Researcher: The starting design is an antibody Fv against a bacterial dihydroorotate dehydrogenase.

Target: MSILLVGGDKLDNIKEKLTEKGFKNIEHVSGRKKSDKKIKIPEKTDLVLVFVDYVGHKLSQTIKEQSRKCDVRIAFSKRSWTCMEKTIQKCIEDIGNDKRSSI

Starting Fv: VH: QVQLVQSGAEVKKPGASVKVSCKASGYNFRVFDNHWVRQAPGQGLEWMGETRPFNGRTTYNEKFKGKATMTRDTSTSTAYMELSSLRSEDTAVYYCTISAFFSQEERYWGQGTLVTVSS VL: DIVMTQTPLSLSVTPGQPASISCRSSQSLLLNSKVNFLEWYLQKPGQSPKLLIYKASNRASGVPDRFSGSGSGTDFTLKISRVEAEDVGVYYCFQNVNYHMTFGQGTKLEIK

A model of the two together, with the target as the first chain:
Amino acid sequence: MSILLVGGDKLDNIKEKLTEKGFKNIEHVSGRKKSDKKIKIPEKTDLVLVFVDYVGHKLSQTIKEQSRKCDVRIAFSKRSWTCMEKTIQKCIEDIGNDKRSSI
Amino acid sequence: QVQLVQSGAEVKKPGASVKVSCKASGYNFRVFDNHWVRQAPGQGLEWMGETRPFNGRTTYNEKFKGKATMTRDTSTSTAYMELSSLRSEDTAVYYCTISAFFSQEERYWGQGTLVTVSS
Amino acid sequence: DIVMTQTPLSLSVTPGQPASISCRSSQSLLLNSKVNFLEWYLQKPGQSPKLLIYKASNRASGVPDRFSGSGSGTDFTLKISRVEAEDVGVYYCFQNVNYHMTFGQGTKLEIK
Repeated sequence: MSILLVGGDKLDNIKEKLTEKGFKNIEHVSGRKKSDKKIKIPEKTDLVLVFVDYVGHKLSQTIKEQSRKCDVRIAFSKRSWTCMEKTIQKCIEDIGNDKRSSI
Repeated sequence: QVQLVQSGAEVKKPGASVKVSCKASGYNFRVFDNHWVRQAPGQGLEWMGETRPFNGRTTYNEKFKGKATMTRDTSTSTAYMELSSLRSEDTAVYYCTISAFFSQEERYWGQGTLVTVSS
Repeated sequence: DIVMTQTPLSLSVTPGQPASISCRSSQSLLLNSKVNFLEWYLQKPGQSPKLLIYKASNRASGVPDRFSGSGSGTDFTLKISRVEAEDVGVYYCFQNVNYHMTFGQGTKLEIK
């Protein structure tokens, strides 16, 4: 599975923890570079995770629009592993229970 | 608790198509990957492709592109694999297998579906 | 494609004795310097495959302690400390480090 992380400067051990959970493709954009504000969600992305404390309103709106156009699940979390894991788990459960996710 | 039940054995003639089903039961829909694996008689296991639960995208082993079509119906928790233009070399047992994303210590396999292609 | 090569392809073991199966990959299975995406399966006669080991060294649920996996990168080993009659079958290594997943050829384990 592939995840795009949006926000923050460094991933610290987040990349390793996501890899341990089975994410094999982990992309990160900090949102502080000029090119990051023109972000496009990578083609193979399964989930976009936005760090709420690190992303401004404009970038947040851009990512939301891109996620709808690409039909990619987006979620928002604090940048802590406990919050991230809970958020990711909830997204996966919601996909399983979402009647609109058929077809 | 978790169970995958595949459709029954099929006998087909060369040039026909077959659609194998795999119904999941006994869990709260946490399918993160769905793979198809074939085993020709007396042979080893061969990965055919996967279907992801989030967006339903399928990645095929290049060998099976154009031969296999993998689909799913999340409302019935059923995965499908269709084989087209069957040849005698397509005679095999076809397995479906799934793993929950956060439960990597467990993987569930269907019982297998024998597809026999003969004149 | 990542080629998975198992050694030996066939193995005959006296009950209670150890067994060892080697698996080599043509490319590293270690992702992000942290996780080896290498699995071991057992297919008992007339059954579907069952997961024994994931991430090279972790036992799957319900797998006895006599099974252990080791190795990293391109060289991996499955060990059975004391073979029992129920361990008969074909053992496969499997890589899922990328989207082109592959099995080894299989190792048939028999009891002497």

How does it sit?

Modeller: All structures and binding effects here are computed, not measured. Numbering is sequential along each chain; binder residues carry VH or VL, and the rest are the target's.

VH Phe54, Phe101 and Phe102 cover a hydrophobic patch around Met1, Phe23 and Ile92, and VH Arg52 forms a salt bridge with Asp46. CDR-L1 lies along the helix bearing Thr19 and Glu20.

Researcher: Would VH Phe102Leu tighten or loosen the grip?

Modeller: Neither, by prediction, so the parent stays. Leucine gives up Lys21, Ile88 and Gln89 but keeps Ile92 and adds Phe23, suggesting a smaller hydrophobic side chain suffices.

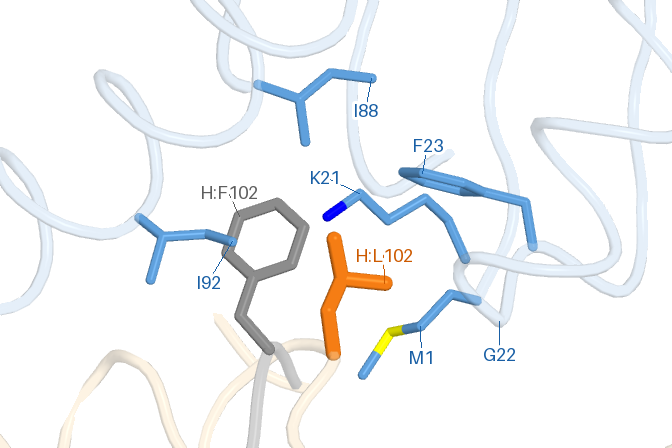
VH Phe102Leu near Phe23 and Ile92, with the old side chain gray and overlaid on the new pose, the new one orange and target residues blue. In every panel, a dashed line is a polar contact in that particular model; the discussion ignores those that don't recur across predictions.

Researcher: VH Arg52Leu + Phe101His + Phe102Ile: keep or toss?

Modeller: Toss; predicted binding is far worse. No reliable pose emerges. Removing the charge that pairs with Asp46 and both phenylalanines on the hydrophobic patch may be too much, but the effects are inseparable.

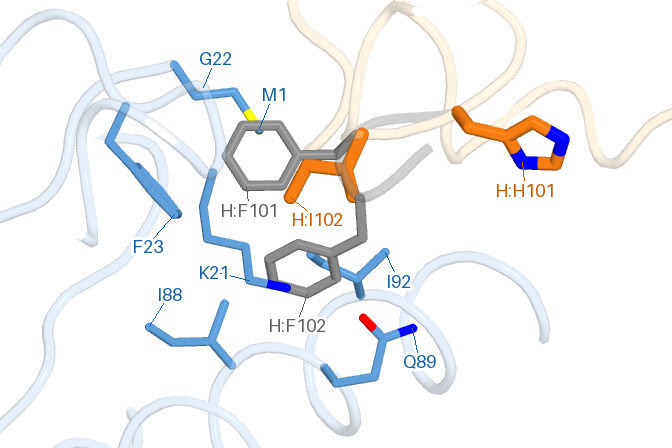
VH Phe101His + Phe102Ile with Met1, Phe23 and Ile92.

Researcher: With VH Phe29Ile, how would the binder fare?

Modeller: Likely on par with the parent, which stays. The ring rests against Gly96, whereas isoleucine makes no lasting contact, so that touch seems dispensable.

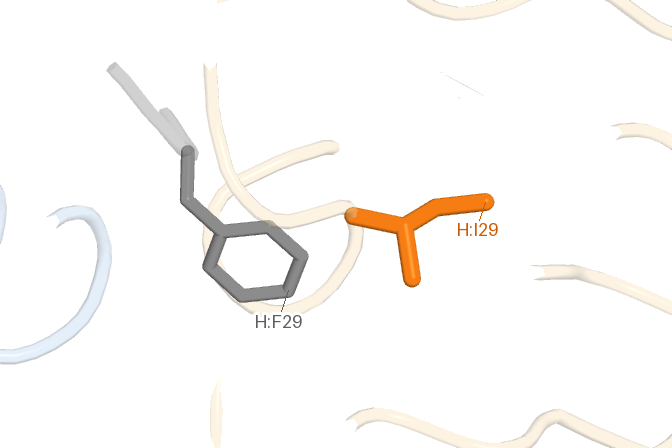
VH Phe29Ile, old binder overlaid on the new pose, with no target residue close enough to draw.

Researcher: Does VL Lys34Ala + Val97Glu + Tyr99Trp weaken or strengthen the association?

Modeller: It is predicted to strengthen it, and this becomes the parent. VL Ala34 loses the Glu20 salt bridge but sits against Glu16 and Thr19. VL 97 still only grazes Lys24. Where tyrosine brushed Lys44, VL Trp99 lies against both Lys44 and Asn25. Its broader ring may help, though no change is isolated.

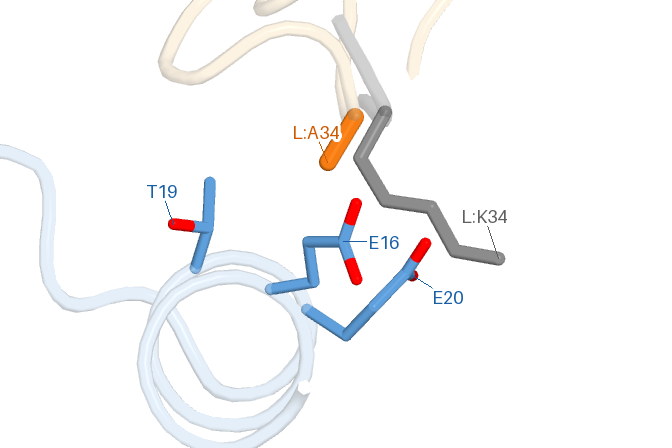
VL Lys34Ala beside Glu16, Thr19 and Glu20.

Researcher: How does VH Pro53Val + Phe101Leu with VL Leu31Gly affect the bound state?

Modeller: Its computed stability is about the same, so the parent stays. VH 53 lets go of Met1 and VL 31 of Lys24, while VH 101 keeps only Met1 from its broad footprint. The pose shifts and VH Arg30 pairs with Asp98, perhaps compensating.

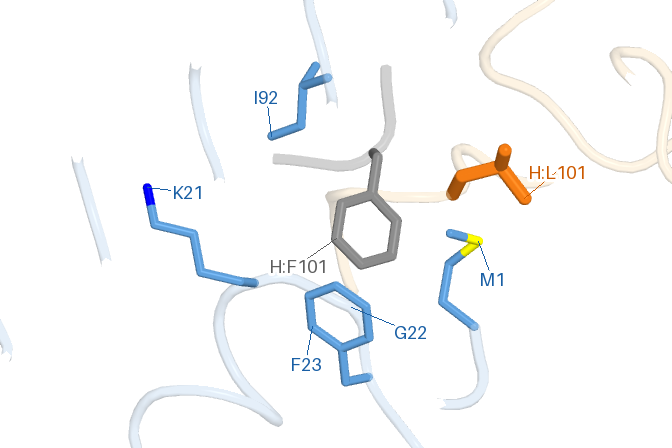
VH Phe101Leu with Met1, Phe23 and Ile92.

Researcher: Would VH Phe102Leu + VL Val97-site change Glu97Ile tighten or loosen the grip?

Modeller: Neither, likely; the parent stands. VH Leu102 retains just Ile92 of the ring's partners. VL 97 skims Lys24 whether acidic or hydrophobic, so its charge appears unimportant.

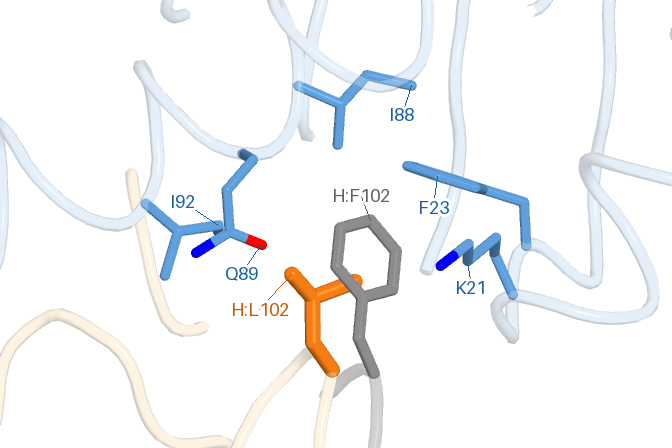
VH Phe102Leu near Phe23, Ile88 and Ile92.

Researcher: VH Phe101Leu + Gln104Phe: keep or toss?

Modeller: Keep; predicted binding improves, giving a new parent. VH 101 again retreats to Met1, but VH Phe104 covers Glu20, Lys21 and Gly22, which glutamine only skirted. The new ring plausibly takes over surface that VH Phe101 vacates.

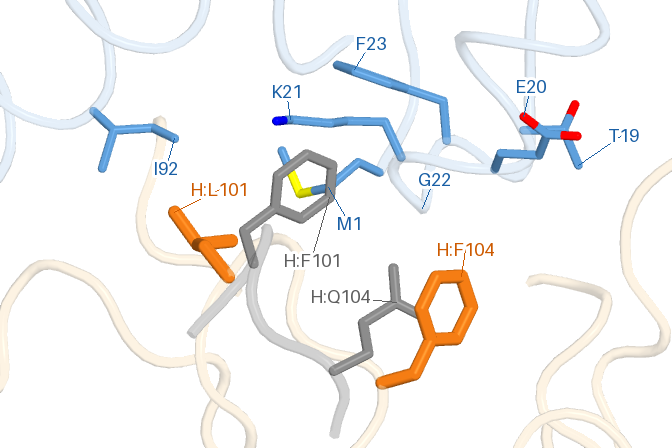
VH Phe101Leu + Gln104Phe with Met1 and the stretch from Thr19 to Phe23.

Researcher: How would VH Leu101Arg + VL Asn96Tyr fare?

Modeller: Likely far worse than the parent. VH Arg101 leaves Met1 and scarcely reaches Lys21, while VL 96 keeps its backbone hydrogen bond to Lys24. A charge may suit the hydrophobic patch poorly, though the tyrosine could also contribute.

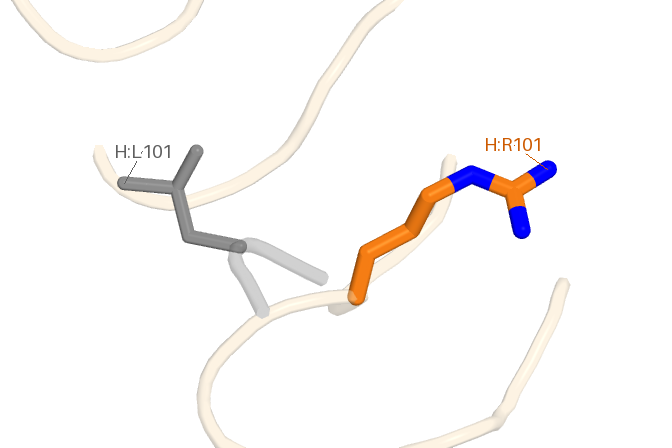
VH Leu101Arg, old binder overlaid on the new pose, with no target residue close enough to draw.

Researcher: Does VH Val31Leu weaken or strengthen the association?

Modeller: It strengthens it in the prediction and is carried forward. Valine reaches only Ile95; the longer leucine spans Ile92, Ile95 and Gly96, probably burying more of that helix's nonpolar face. VH Arg57 also gains a salt bridge with Asp46.

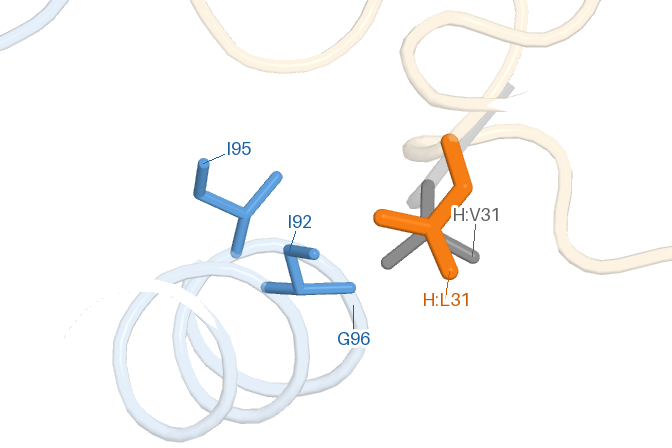
VH Val31Leu against Ile92, Ile95 and Gly96.

Researcher: What is the impact of VL Leu31Ile + Asn32Asp + Val35Leu + Phe37Trp on the bound state?

Modeller: It is predicted to be greatly destabilised, so the parent remains. VL 31 loosens from Lys24, VL 32 loses its hydrogen bond to Thr19, VL 35 leaves Glu20 and VL 37 leaves Thr19. The loop's fit along the helix seems spoiled, with no single culprit identifiable.

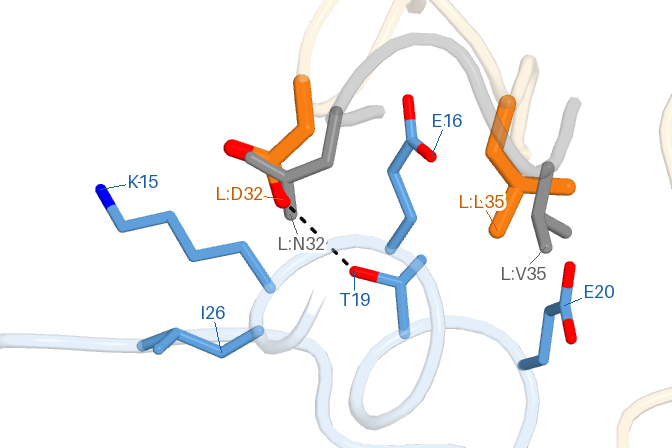
VL Asn32Asp + Val35Leu near Lys15, Thr19 and Glu20.

Researcher: Would VH Phe104Tyr with VL Ser33Gln + Phe37Tyr + Lys55Arg tighten or loosen the grip?

Modeller: Loosen it, by prediction; the parent holds. VH Tyr104 and VL Tyr37 hydrogen-bond to the backbones of Met1 and Thr19 respectively, but lose packing against Glu20 and Thr19. VL 55 trades its Glu20 salt bridge for a backbone hydrogen bond, and VL 33 drifts from Glu16. The new bonds may not repay the lost contacts and the cost of shedding water.

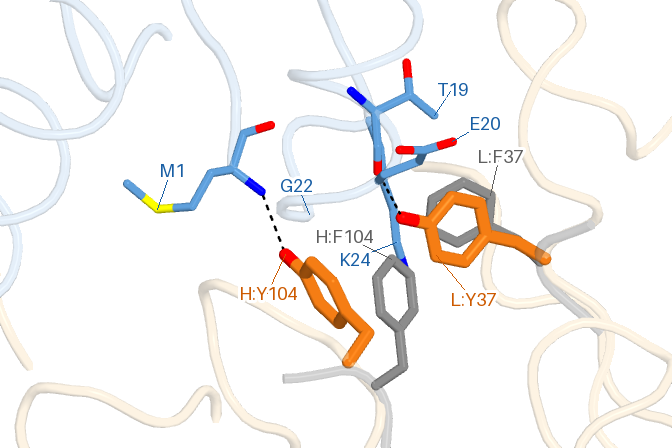
VH Phe104Tyr + VL Phe37Tyr with Met1, Thr19, Glu20 and Lys24.

Researcher: VH Ala100Lys + Phe102Leu with VL Asn96Asp + Met101Ser: keep or toss?

Modeller: Keep; computed binding improves, and this is the new parent. VL Asp96 replaces a backbone hydrogen bond with a salt bridge to Lys24. VH Leu102 retains Met1, Phe23 and Ile92 and adds Gly22. VH 100 still has no stable contact, and VL 101 loses its faint touch on Lys24. The charge pairing is a plausible contributor, but is not tested alone.

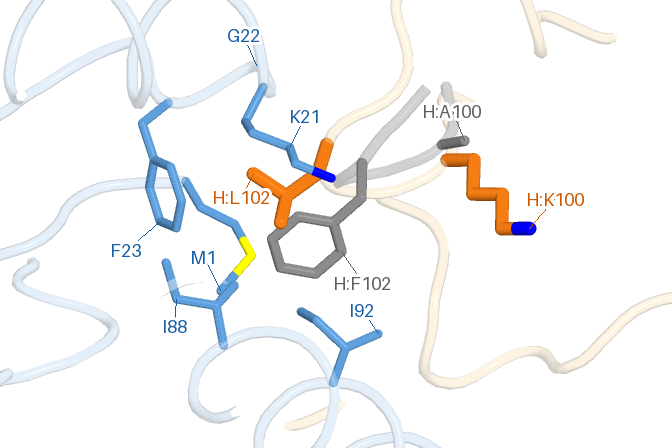
VH Ala100Lys + Phe102Leu with Met1, Gly22, Phe23 and Ile92.

Researcher: How would the binder fare with VL Ser33Lys?

Modeller: Likely level with the parent, which stays. Serine hardly touches Glu16, and lysine forms no steady pairing despite its complementary charge.

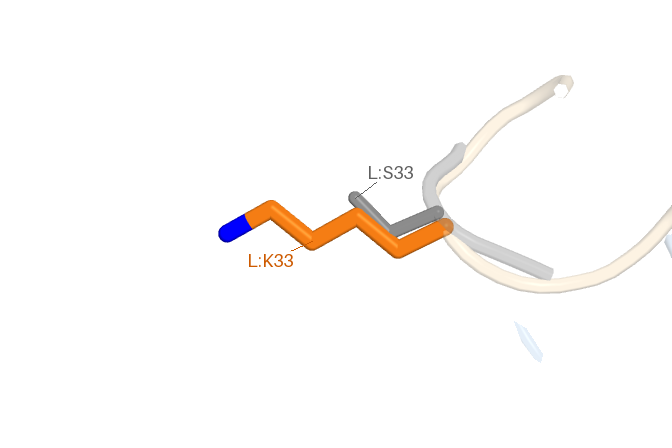
VL Ser33Lys, with no target residue close enough to draw.

Researcher: Does VH Asn28Tyr + Leu101Pro weaken or strengthen the association?

Modeller: It is expected to weaken it greatly, so both are dropped. VH 28 stays against Gly96 but loses the hydrogen bond to its backbone, and VH Arg30 loses packing on Gly96 and Asp98. VH Pro101 still meets Met1; it may strain CDR-H3, though the contacts don't show that.

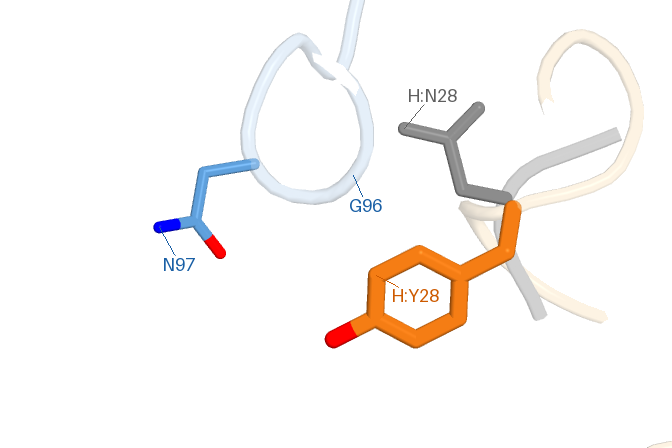
VH Asn28Tyr beside Gly96 and Asn97, old binder overlaid on the new pose.

Researcher: What does VH Leu102Trp + VL Leu31Val do to the bound state?

Modeller: It is predicted to be destabilised, and the parent stays. VH Trp102 keeps Phe23 and Ile92 and gains Ile88, but leaves Met1 and Gly22. VL 31 retains Thr19 and Lys24. Tryptophan may be too bulky where leucine and phenylalanine fit, though valine could share responsibility.

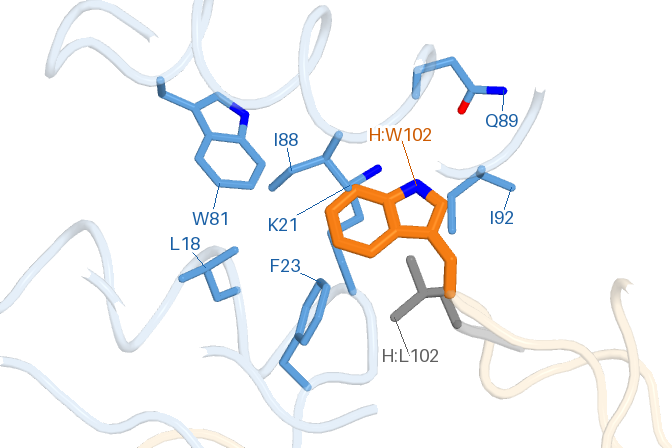
VH Leu102Trp near Phe23, Ile88 and Ile92.

Researcher: Which design is best overall?

Modeller: The current parent, predicted to bind far better than the start, with a confidently modelled interface. It carries VH Val31Leu + Ala100Lys + Phe101Leu + Phe102Leu + Gln104Phe and VL Lys34Ala + Asn96Asp + Val97Glu + Tyr99Trp + Met101Ser.

Final Fv: VH: QVQLVQSGAEVKKPGASVKVSCKASGYNFRLFDNHWVRQAPGQGLEWMGETRPFNGRTTYNEKFKGKATMTRDTSTSTAYMELSSLRSEDTAVYYCTISKLLSFEERYWGQGTLVTVSS VL: DIVMTQTPLSLSVTPGQPASISCRSSQSLLLNSAVNFLEWYLQKPGQSPKLLIYKASNRASGVPDRFSGSGSGTDFTLKISRVEAEDVGVYYCFQDENWHSTFGQGTKLEIK

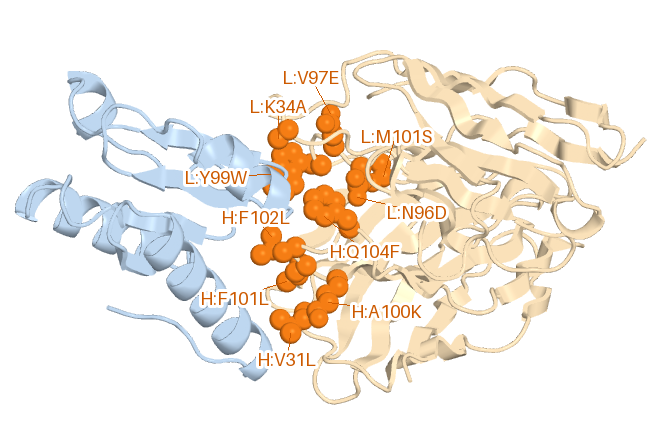
The final complex, target pale blue and binder pale orange, with side chains that differ from the start as orange spheres.

Researcher: What does this target want from a binder?

Modeller: The predictions favor hydrophobic cover from Met1 and Phe23 to Ile92 and Ile95, supplied by leucines at VH 31, 101 and 102 and by VH Phe54. They favor phenylalanine at VH 104 over Glu20 to Gly22, and tryptophan at VL 99 against Asn25 and Lys44.

Around that, the best design pairs VH Arg52 and Arg57 with Asp46, VH Arg30 with Asp98, and VL Asp96 with Lys24. It keeps hydrogen bonds from VH Asn28 to Gly96 and VL Asn32 to Thr19, with VL Val35 and Phe37 against Thr19.

The predictions disfavor designs with arginine, histidine or proline at VH 101, tryptophan at VH 102, tyrosines at VH 104 and VL 37, or a broadly reshaped CDR-L1. Those warnings come from combined changes; only VH Val31Leu shows a predicted gain on its own.